Scientist: The target is a helix-turn-helix transcriptional regulator from Eubacteriales, and the binder is a 63-residue minibinder.

Target: MKDLTKAELARRSGISEVYLHQVFAGRRNPSRDRLLCICVGLGITLDETQRMLTQGGYAQLYPRTRRDAIISYGVVHQLPLGEINDKLFAEQEKTLF

Starting design: MEREEMEREAAELAARIQKRPRVARIFRLLFGGGPAEVRRRFFEGKYQKGFLKFLRALAAFAQ

Modelled complex:
């Protein structure tokens, strides 16, 4: 993992640079799934992801549901968003993006 | 929260974040700069009432 640019974060998260700016300026409140996309794009740890969800006002990932277990696995192993979505689709779960 | 209180909290959180290089890198990526840039953007009115929530999350990473 490495020194991300904002353009590359946008690519990895599937979220435009403009939207990212608005979120972190406090002008937009992202959905839980979009916040998870940002966390996946950042490549931060599961614990850090859970802290982002809490501060965003959302329930943390709950690994006892299939969907959140798949997302948690992807976060722990730093899988690209595309791979996480492929696994979600294969398990008949709603994708992140 | 008054603007002055928000600015003071943001500055304190940013200073804490800057002590941990990995977290400082994430901060710079998300907020577009270091403490001086955050202060400039706050002064320009570009930050809204919700901006502190994710700054608080990043400060917790620096624990």
């Amino acid at each position: 993992m490495k020194d991300l640019t904002k353009a590359e974060l946008a690519r990895r998260s599937g979220i435009s640079e403009v939207y990212l700016h608005q979120v972190f300026a406090g002008r937009r409140n992202p959905s839980r799934d979009r916040l998870l996309c940002i966390c996946v794009g950042l490549g931060i740890t599961l614990d850090e992801t859970q802290r982002m969800l809490t501060q965003g006002g959302y329930a943390q990932l709950y690994p006892r549901t299939r969907r959140d277990a798949i997302i948690s696995y992807g976060v722990v192993h730093q899988l690209p968003l595309g791979e996480i979505n492929d696994k979600l689709f294969a398990e008949q779960e709603k994708t992140l993006f | 929260m008054e603007r002055e209180e928000m600015e003071r909290e943001a500055a304190e959180l940013a200073a804490r974040i800057q002590k941990r290089p990995r977290v400082a890198r994430i901060f710079r990526l998300l907020f577009g700069g270091g403490p001086a840039e955050v202060r400039r953007r706050f002064f320009e009115g570009k930050y809204q009432k919700g901006f502190l929530k994710f700054l608080r999350a990043l400060a917790a990473f620096a624990q």

How does the starting design sit?

Colleague: Every structure and binding effect I describe comes from prediction rather than laboratory measurement. The binder's fourth helix lays F54 against target V23, F24, P30, L35, M52 and G56, with binder A57 and F61 also meeting M52. From its second helix, L30 and F31 reach target F24, L29 lies along target L4 to K6, and R22 forms a salt bridge with target E48. This design is the parent, and a variant replaces it only by ranking higher.

Scientist: Would the Q48E/F54N variant be preferred over the parent for engaging the target?

Colleague: No, the parent is predicted to bind far better. Binder Q48 makes a backbone hydrogen bond with target A25 and rests on G26 and R27, while binder F54 fills a hydrophobic patch. The variant cannot be placed reliably. A small polar asparagine probably suits that patch poorly, though the added negative charge may contribute.

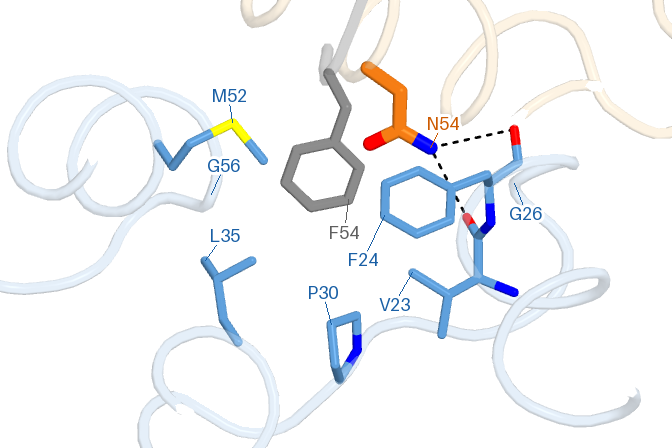
F54N is shown with the old side chain gray, the new one orange, and target residues including F24, L35 and M52 blue. Here and below, any dashes link polar atoms that lie close in one sampled model; the text goes by what most predictions agree on, which may be fewer bonds.

Scientist: Might Y47R/F51L be expected to bind more poorly?

Colleague: Yes, much poorer binding is expected. In the parent, loop residue Y47 rests on target A25, and F51 grazes target F24, A25 and G26. With both rings replaced, no dependable pose emerges, and I cannot separate the two effects.

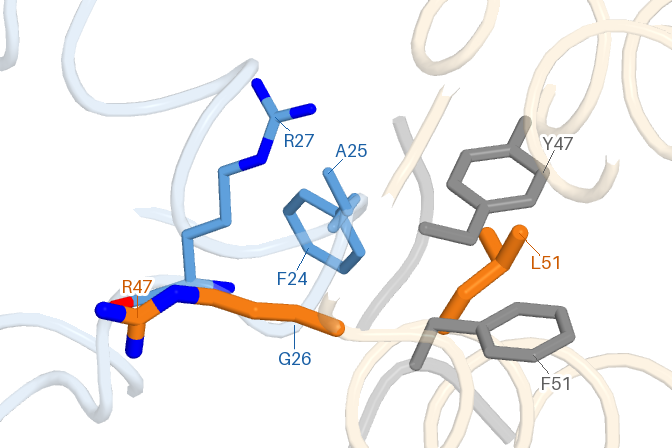
Y47R/F51L is laid onto the parent's pose beside target F24, A25, G26 and R27.

Scientist: Any binding penalty from R22Q/F61N?

Colleague: Yes, a large predicted penalty. Binder R22 pairs with target E48, and binder F61 lies against target I44, E48, R51 and M52. The variant's placement is uncertain, but glutamine lacks the charge and asparagine the broad nonpolar face, so either could loosen this part of the interface.

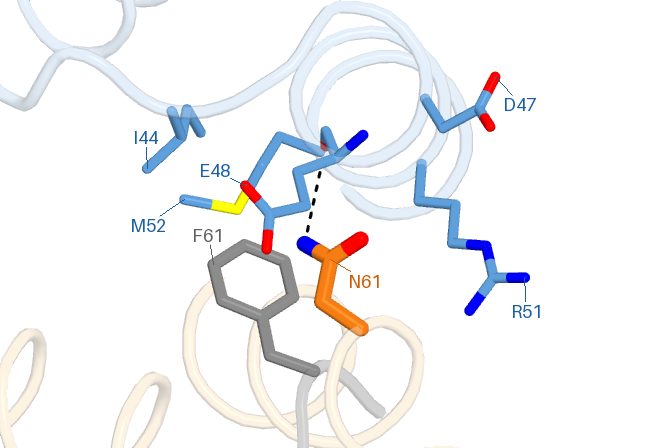
F61N is shown with target I44, E48, R51 and M52.

Scientist: How would you describe the impact of A60T on binding?

Colleague: Strongly positive, by prediction. Both alanine and threonine at this fourth-helix position touch target R51. The larger threonine may fit more closely along the arginine's side chain, though the contacts alone don't explain so large a gain. A60T is carried forward.

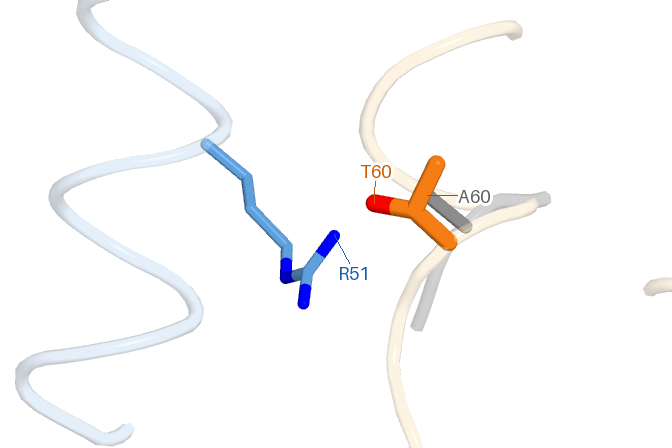
A60T is shown beside target R51.

Scientist: What's the binding outcome of L29P/F54L?

Colleague: A large predicted reduction. Binder L29 touches target L4, T5, K6 and L9, and its backbone hydrogen-bonds to K6. Proline could distort the second helix there, while leucine at 54 offers the hydrophobic patch less surface than phenylalanine. Both are inferences, since the variant has no trustworthy pose.

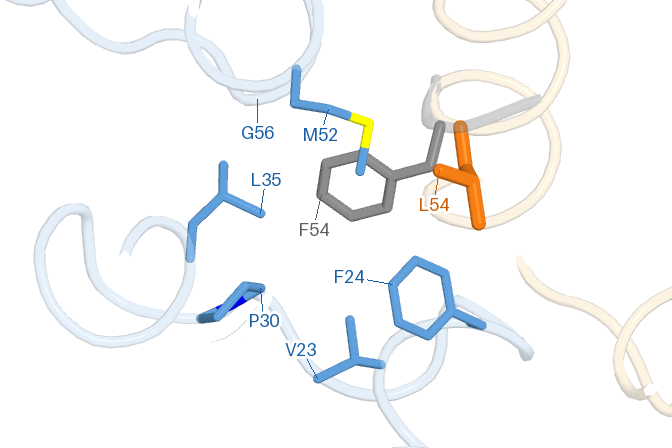
F54L is laid onto the parent's pose among target V23, F24, L35 and M52.

Scientist: Predict the consequence of A57Y/F61I for target engagement.

Colleague: Probably much weaker engagement. Binder A57 sits against target M52 and Q55, where tyrosine may be too bulky, and isoleucine cannot reproduce the flat ring that binder F61 presents to target I44 and M52. How the variant would dock is unresolved.

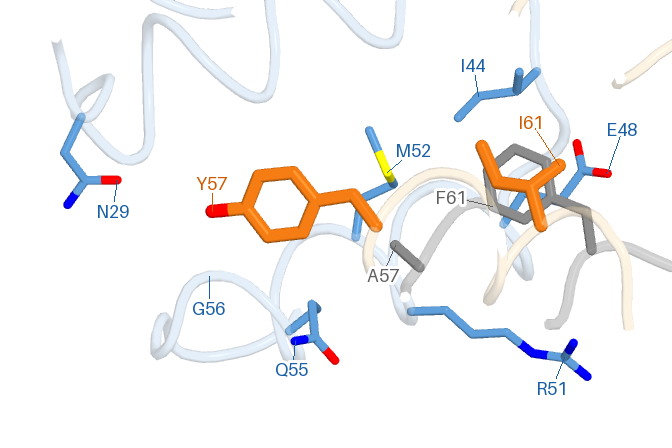
A57Y/F61I is shown with target I44, E48, R51, M52 and Q55.

Scientist: Would Y47N/F51I be preferred over the parent?

Colleague: No; neither is predicted to bind better. Binder position 47 shifts from target A25 to G26, while I51 keeps the A25 contact and adds G26. Elsewhere, binder I26 gains target L42 and binder F61 loses target R51. Rings at 47 and 51 therefore seem dispensable in this combination. The parent stays.

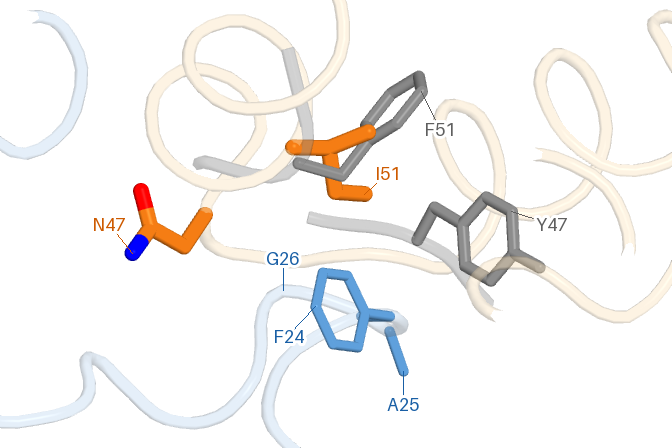
Y47N/F51I is shown beside target F24, A25 and G26.

Scientist: Might L29F/F31Y be expected to bind more poorly?

Colleague: Yes, far poorer binding is expected. Binder L29 fits against target L4 to K6 and L9, and binder F31 against target F24. The variant finds no convincing placement. Extra bulk at 29 or a hydroxyl beside the target's nonpolar ring could be responsible.

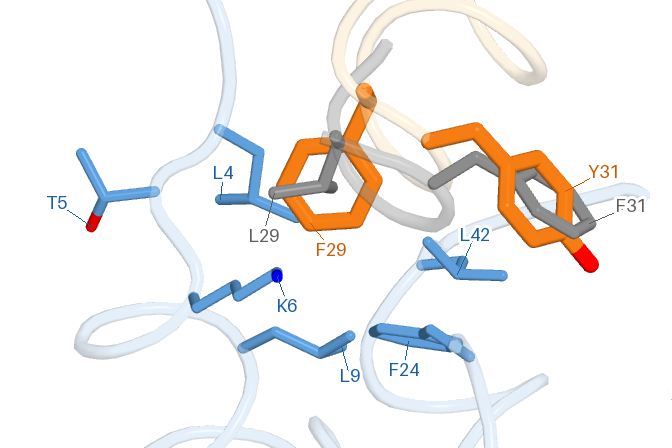
L29F/F31Y is shown with target L4, K6, L9 and F24.

Scientist: Any binding penalty from R56V/A57M?

Colleague: Yes, a heavy one is predicted. Binder R56 and A57 both lean on target Q55, and A57 also on M52. The new contacts are uncertain. Valine is shorter than arginine and less favorable in a helix, while methionine may need more room than alanine's site offers.

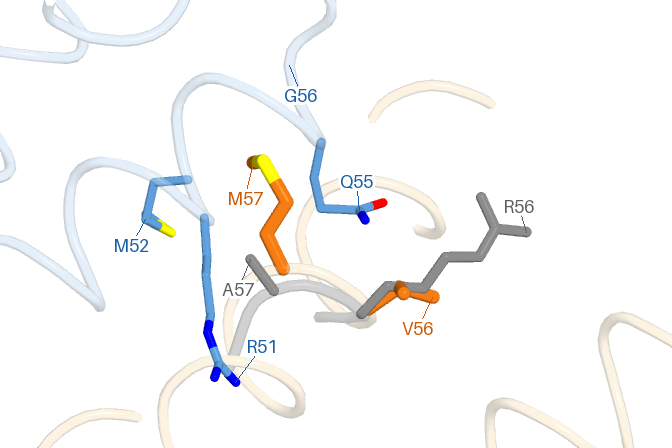
R56V/A57M is shown with target R51, M52, Q55 and G56.

Scientist: How would you describe the impact of R22K/L30W?

Colleague: Strongly negative, according to the prediction. Binder L30 nestles against target F24 and L42, where tryptophan may not fit. Lysine keeps the charge at 22 but might pair less well with target E48. Without a reliable pose, either explanation remains open.

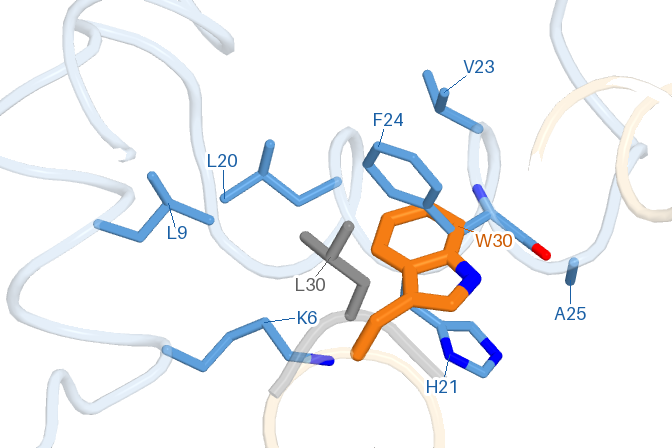
L30W is laid onto the parent's pose near target L9, L20, V23 and F24.

Scientist: What's the binding outcome of R22L/Y47F?

Colleague: A steep computed reduction. Leucine cannot form binder R22's salt bridge with target E48, while phenylalanine removes only the hydroxyl from the ring beside target A25. I suspect the lost charge, but the edits come together and the variant's position is unsettled.

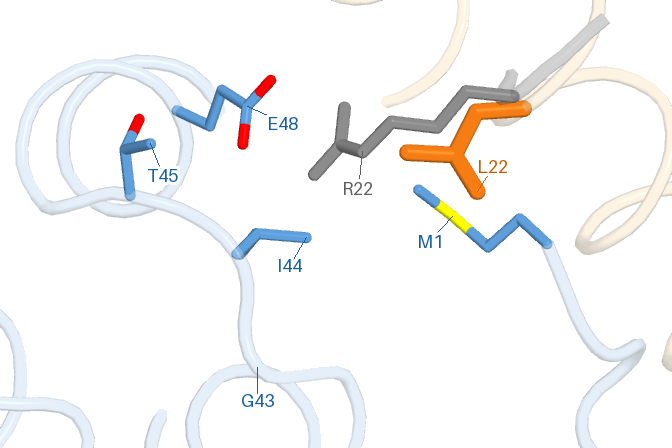
R22L is shown near target I44, T45 and E48.

Scientist: Predict the consequence of A14I/Y47H for target engagement.

Colleague: Stronger engagement is expected. Where binder Y47 touches target A25, the smaller, polar histidine lies against G26 and R27, perhaps suiting that target loop better. Position 14, in the binder's first helix, makes no lasting target contact before or after, though isoleucine might affect the binder's own packing. Neither edit is isolated, and both join the parent.

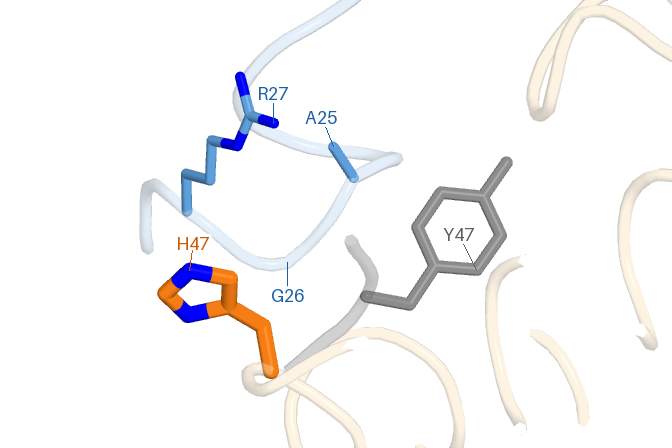
Y47H is shown with target A25, G26 and R27, with the old binder laid onto the new pose.

Scientist: Would R22K/H47L be preferred over this parent?

Colleague: No, the parent is modelled to bind far better. Its R22 pairs with target E48 and its H47 rests on target G26 and R27, whereas the variant has no clear docking. Lysine lacks arginine's forked hydrogen-bonding tip, and leucine may suit the polar loop less well.

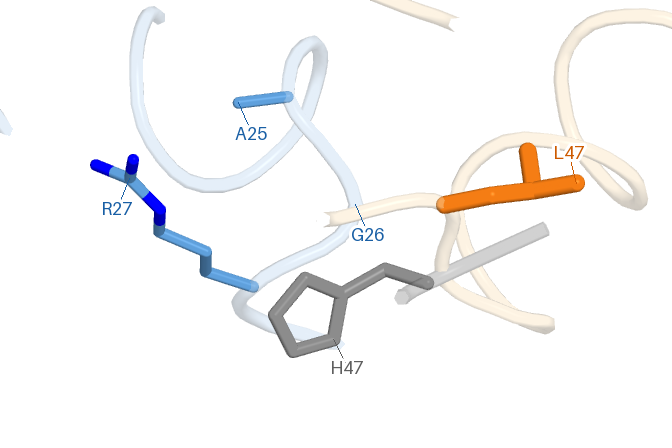
H47L is shown beside target A25, G26 and R27.

Scientist: Might F61L alone be expected to bind more poorly?

Colleague: Yes, much poorer binding is expected. Leucine keeps target E48 and M52 but no longer reaches I44. Binder F54 also loses target L35 and M52, and binder R56 loses target Q55, although binder I26 and T60 gain contacts. Being hydrophobic seems insufficient here; the ring may help seat the whole fourth helix.

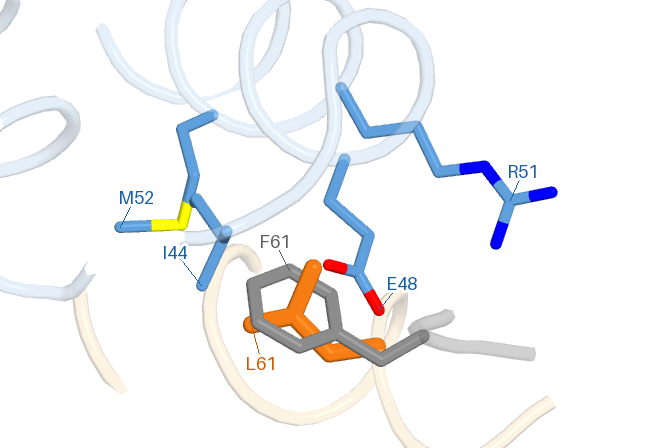
F61L is shown with target I44, E48, R51 and M52.

Scientist: Any binding penalty from F61H?

Colleague: Yes, a large one is predicted. Histidine keeps a flat ring where phenylalanine meets target I44, E48 and M52, but it is smaller and more polar, and the binder can no longer be placed with confidence. Apparently a ring alone is not enough either.

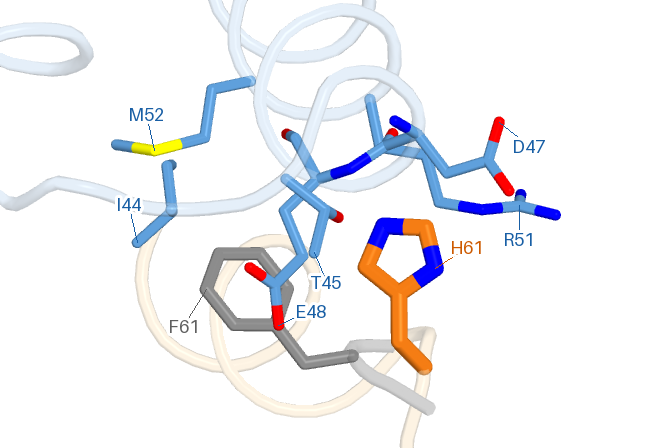
F61H is shown with target I44, T45, E48 and M52.

Scientist: How would you describe the impact of R22H?

Colleague: Markedly negative, in the prediction. The salt bridge with target E48 dwindles to a glancing contact, and binder L29 loses its backbone hydrogen bond to target K6. Histidine is shorter and mostly neutral, so this single edit suggests that arginine's reach and charge matter.

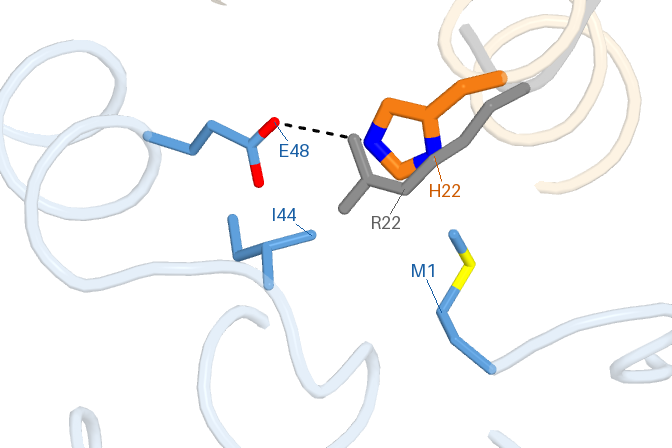
R22H is shown with target M1, I44 and E48.

Scientist: What's the binding outcome of F43A/G45S?

Colleague: A predicted improvement. Position 43, in the binder's third helix, has no persistent target contact with either side chain. In the following loop, G45 has none either, and serine only brushes target A25. The contacts don't explain the gain, though replacing glycine might steady the loop. Both edits are carried forward.

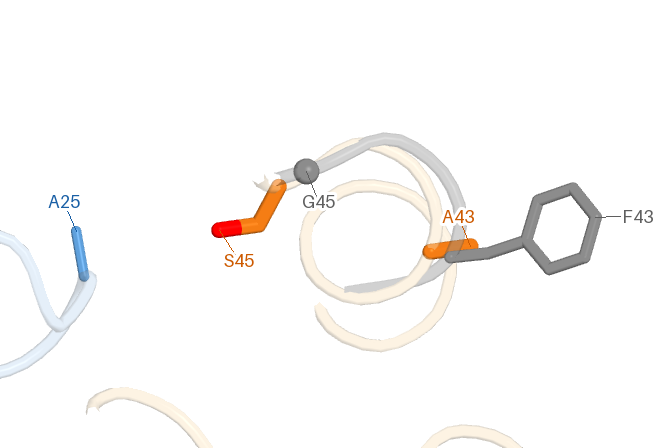
F43A/G45S is shown with target A25.

Scientist: Predict the consequence of F61Y for target engagement.

Colleague: Much weaker engagement is expected. Tyrosine keeps target I44, E48 and R51 and adds a hydrogen bond to the E48 backbone, but loses M52. Binder F54 also parts from target L35, and binder R56 from target Q55. Accommodating the hydroxyl may shift the ring, costing more in packing than the hydrogen bond returns.

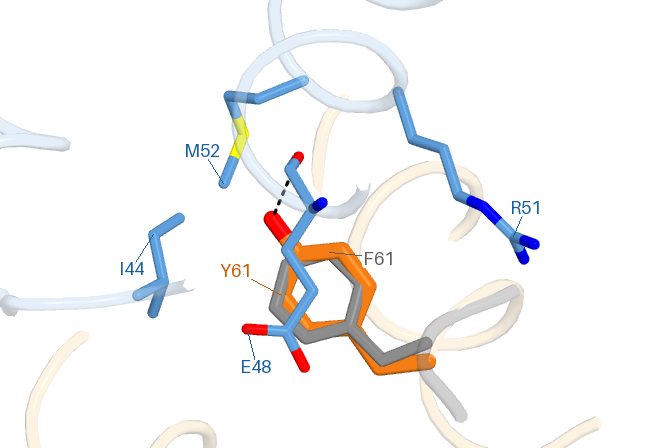
F61Y is shown with target I44, E48, R51 and M52.

Scientist: Would A57L be preferred over the parent?

Colleague: No, the parent is predicted to bind far better. Leucine keeps target M52 and Q55 and adds R51, and new contacts appear elsewhere. But binder F54 loses target L35 and M52, and binder K53 loses its hydrogen bond to target N29. The bulk probably displaces the helix, which also fits the variants carrying tyrosine or methionine here.

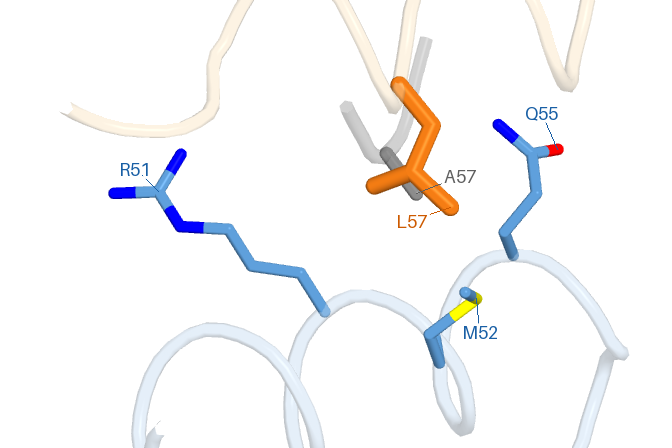
A57L is shown with target R51, M52 and Q55.

Scientist: Which design is best overall?

Colleague: The one carrying A14I/F43A/G45S/Y47H/A60T. It is predicted to bind far better than the start, and its interface is modelled with confidence.

Final design: MEREEMEREAAELIARIQKRPRVARIFRLLFGGGPAEVRRRFAESKHQKGFLKFLRALATFAQ

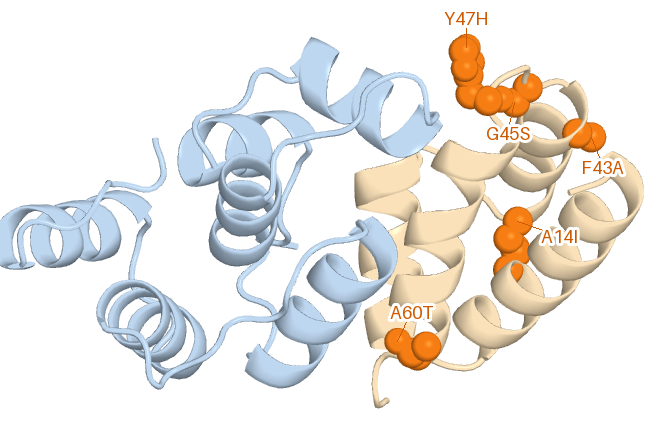
The whole final complex is shown with the target pale blue, the binder pale orange, and side chains that differ from the start as orange spheres.

Scientist: So what does this target want from a binder?

Colleague: The predictions favor closely fitted nonpolar side chains around target F24 and M52, with a salt bridge alongside. Single edits give the clearest guidance: phenylalanine at binder 61 against target I44 and M52, arginine at 22 for target E48, a small alanine at 57, and threonine over alanine at 60 beside target R51.

Paired edits suggest, less firmly, keeping binder F54 in the hydrophobic patch and L29, L30 and F31 on the second helix. They also favor histidine at 47 together with I14, and A43 together with S45.

Avoid bulk at 57, a shorter or uncharged residue at 22, and smaller or more polar replacements at 61. New contacts do not appear to pay when they draw binder F54 away from target L35 and M52.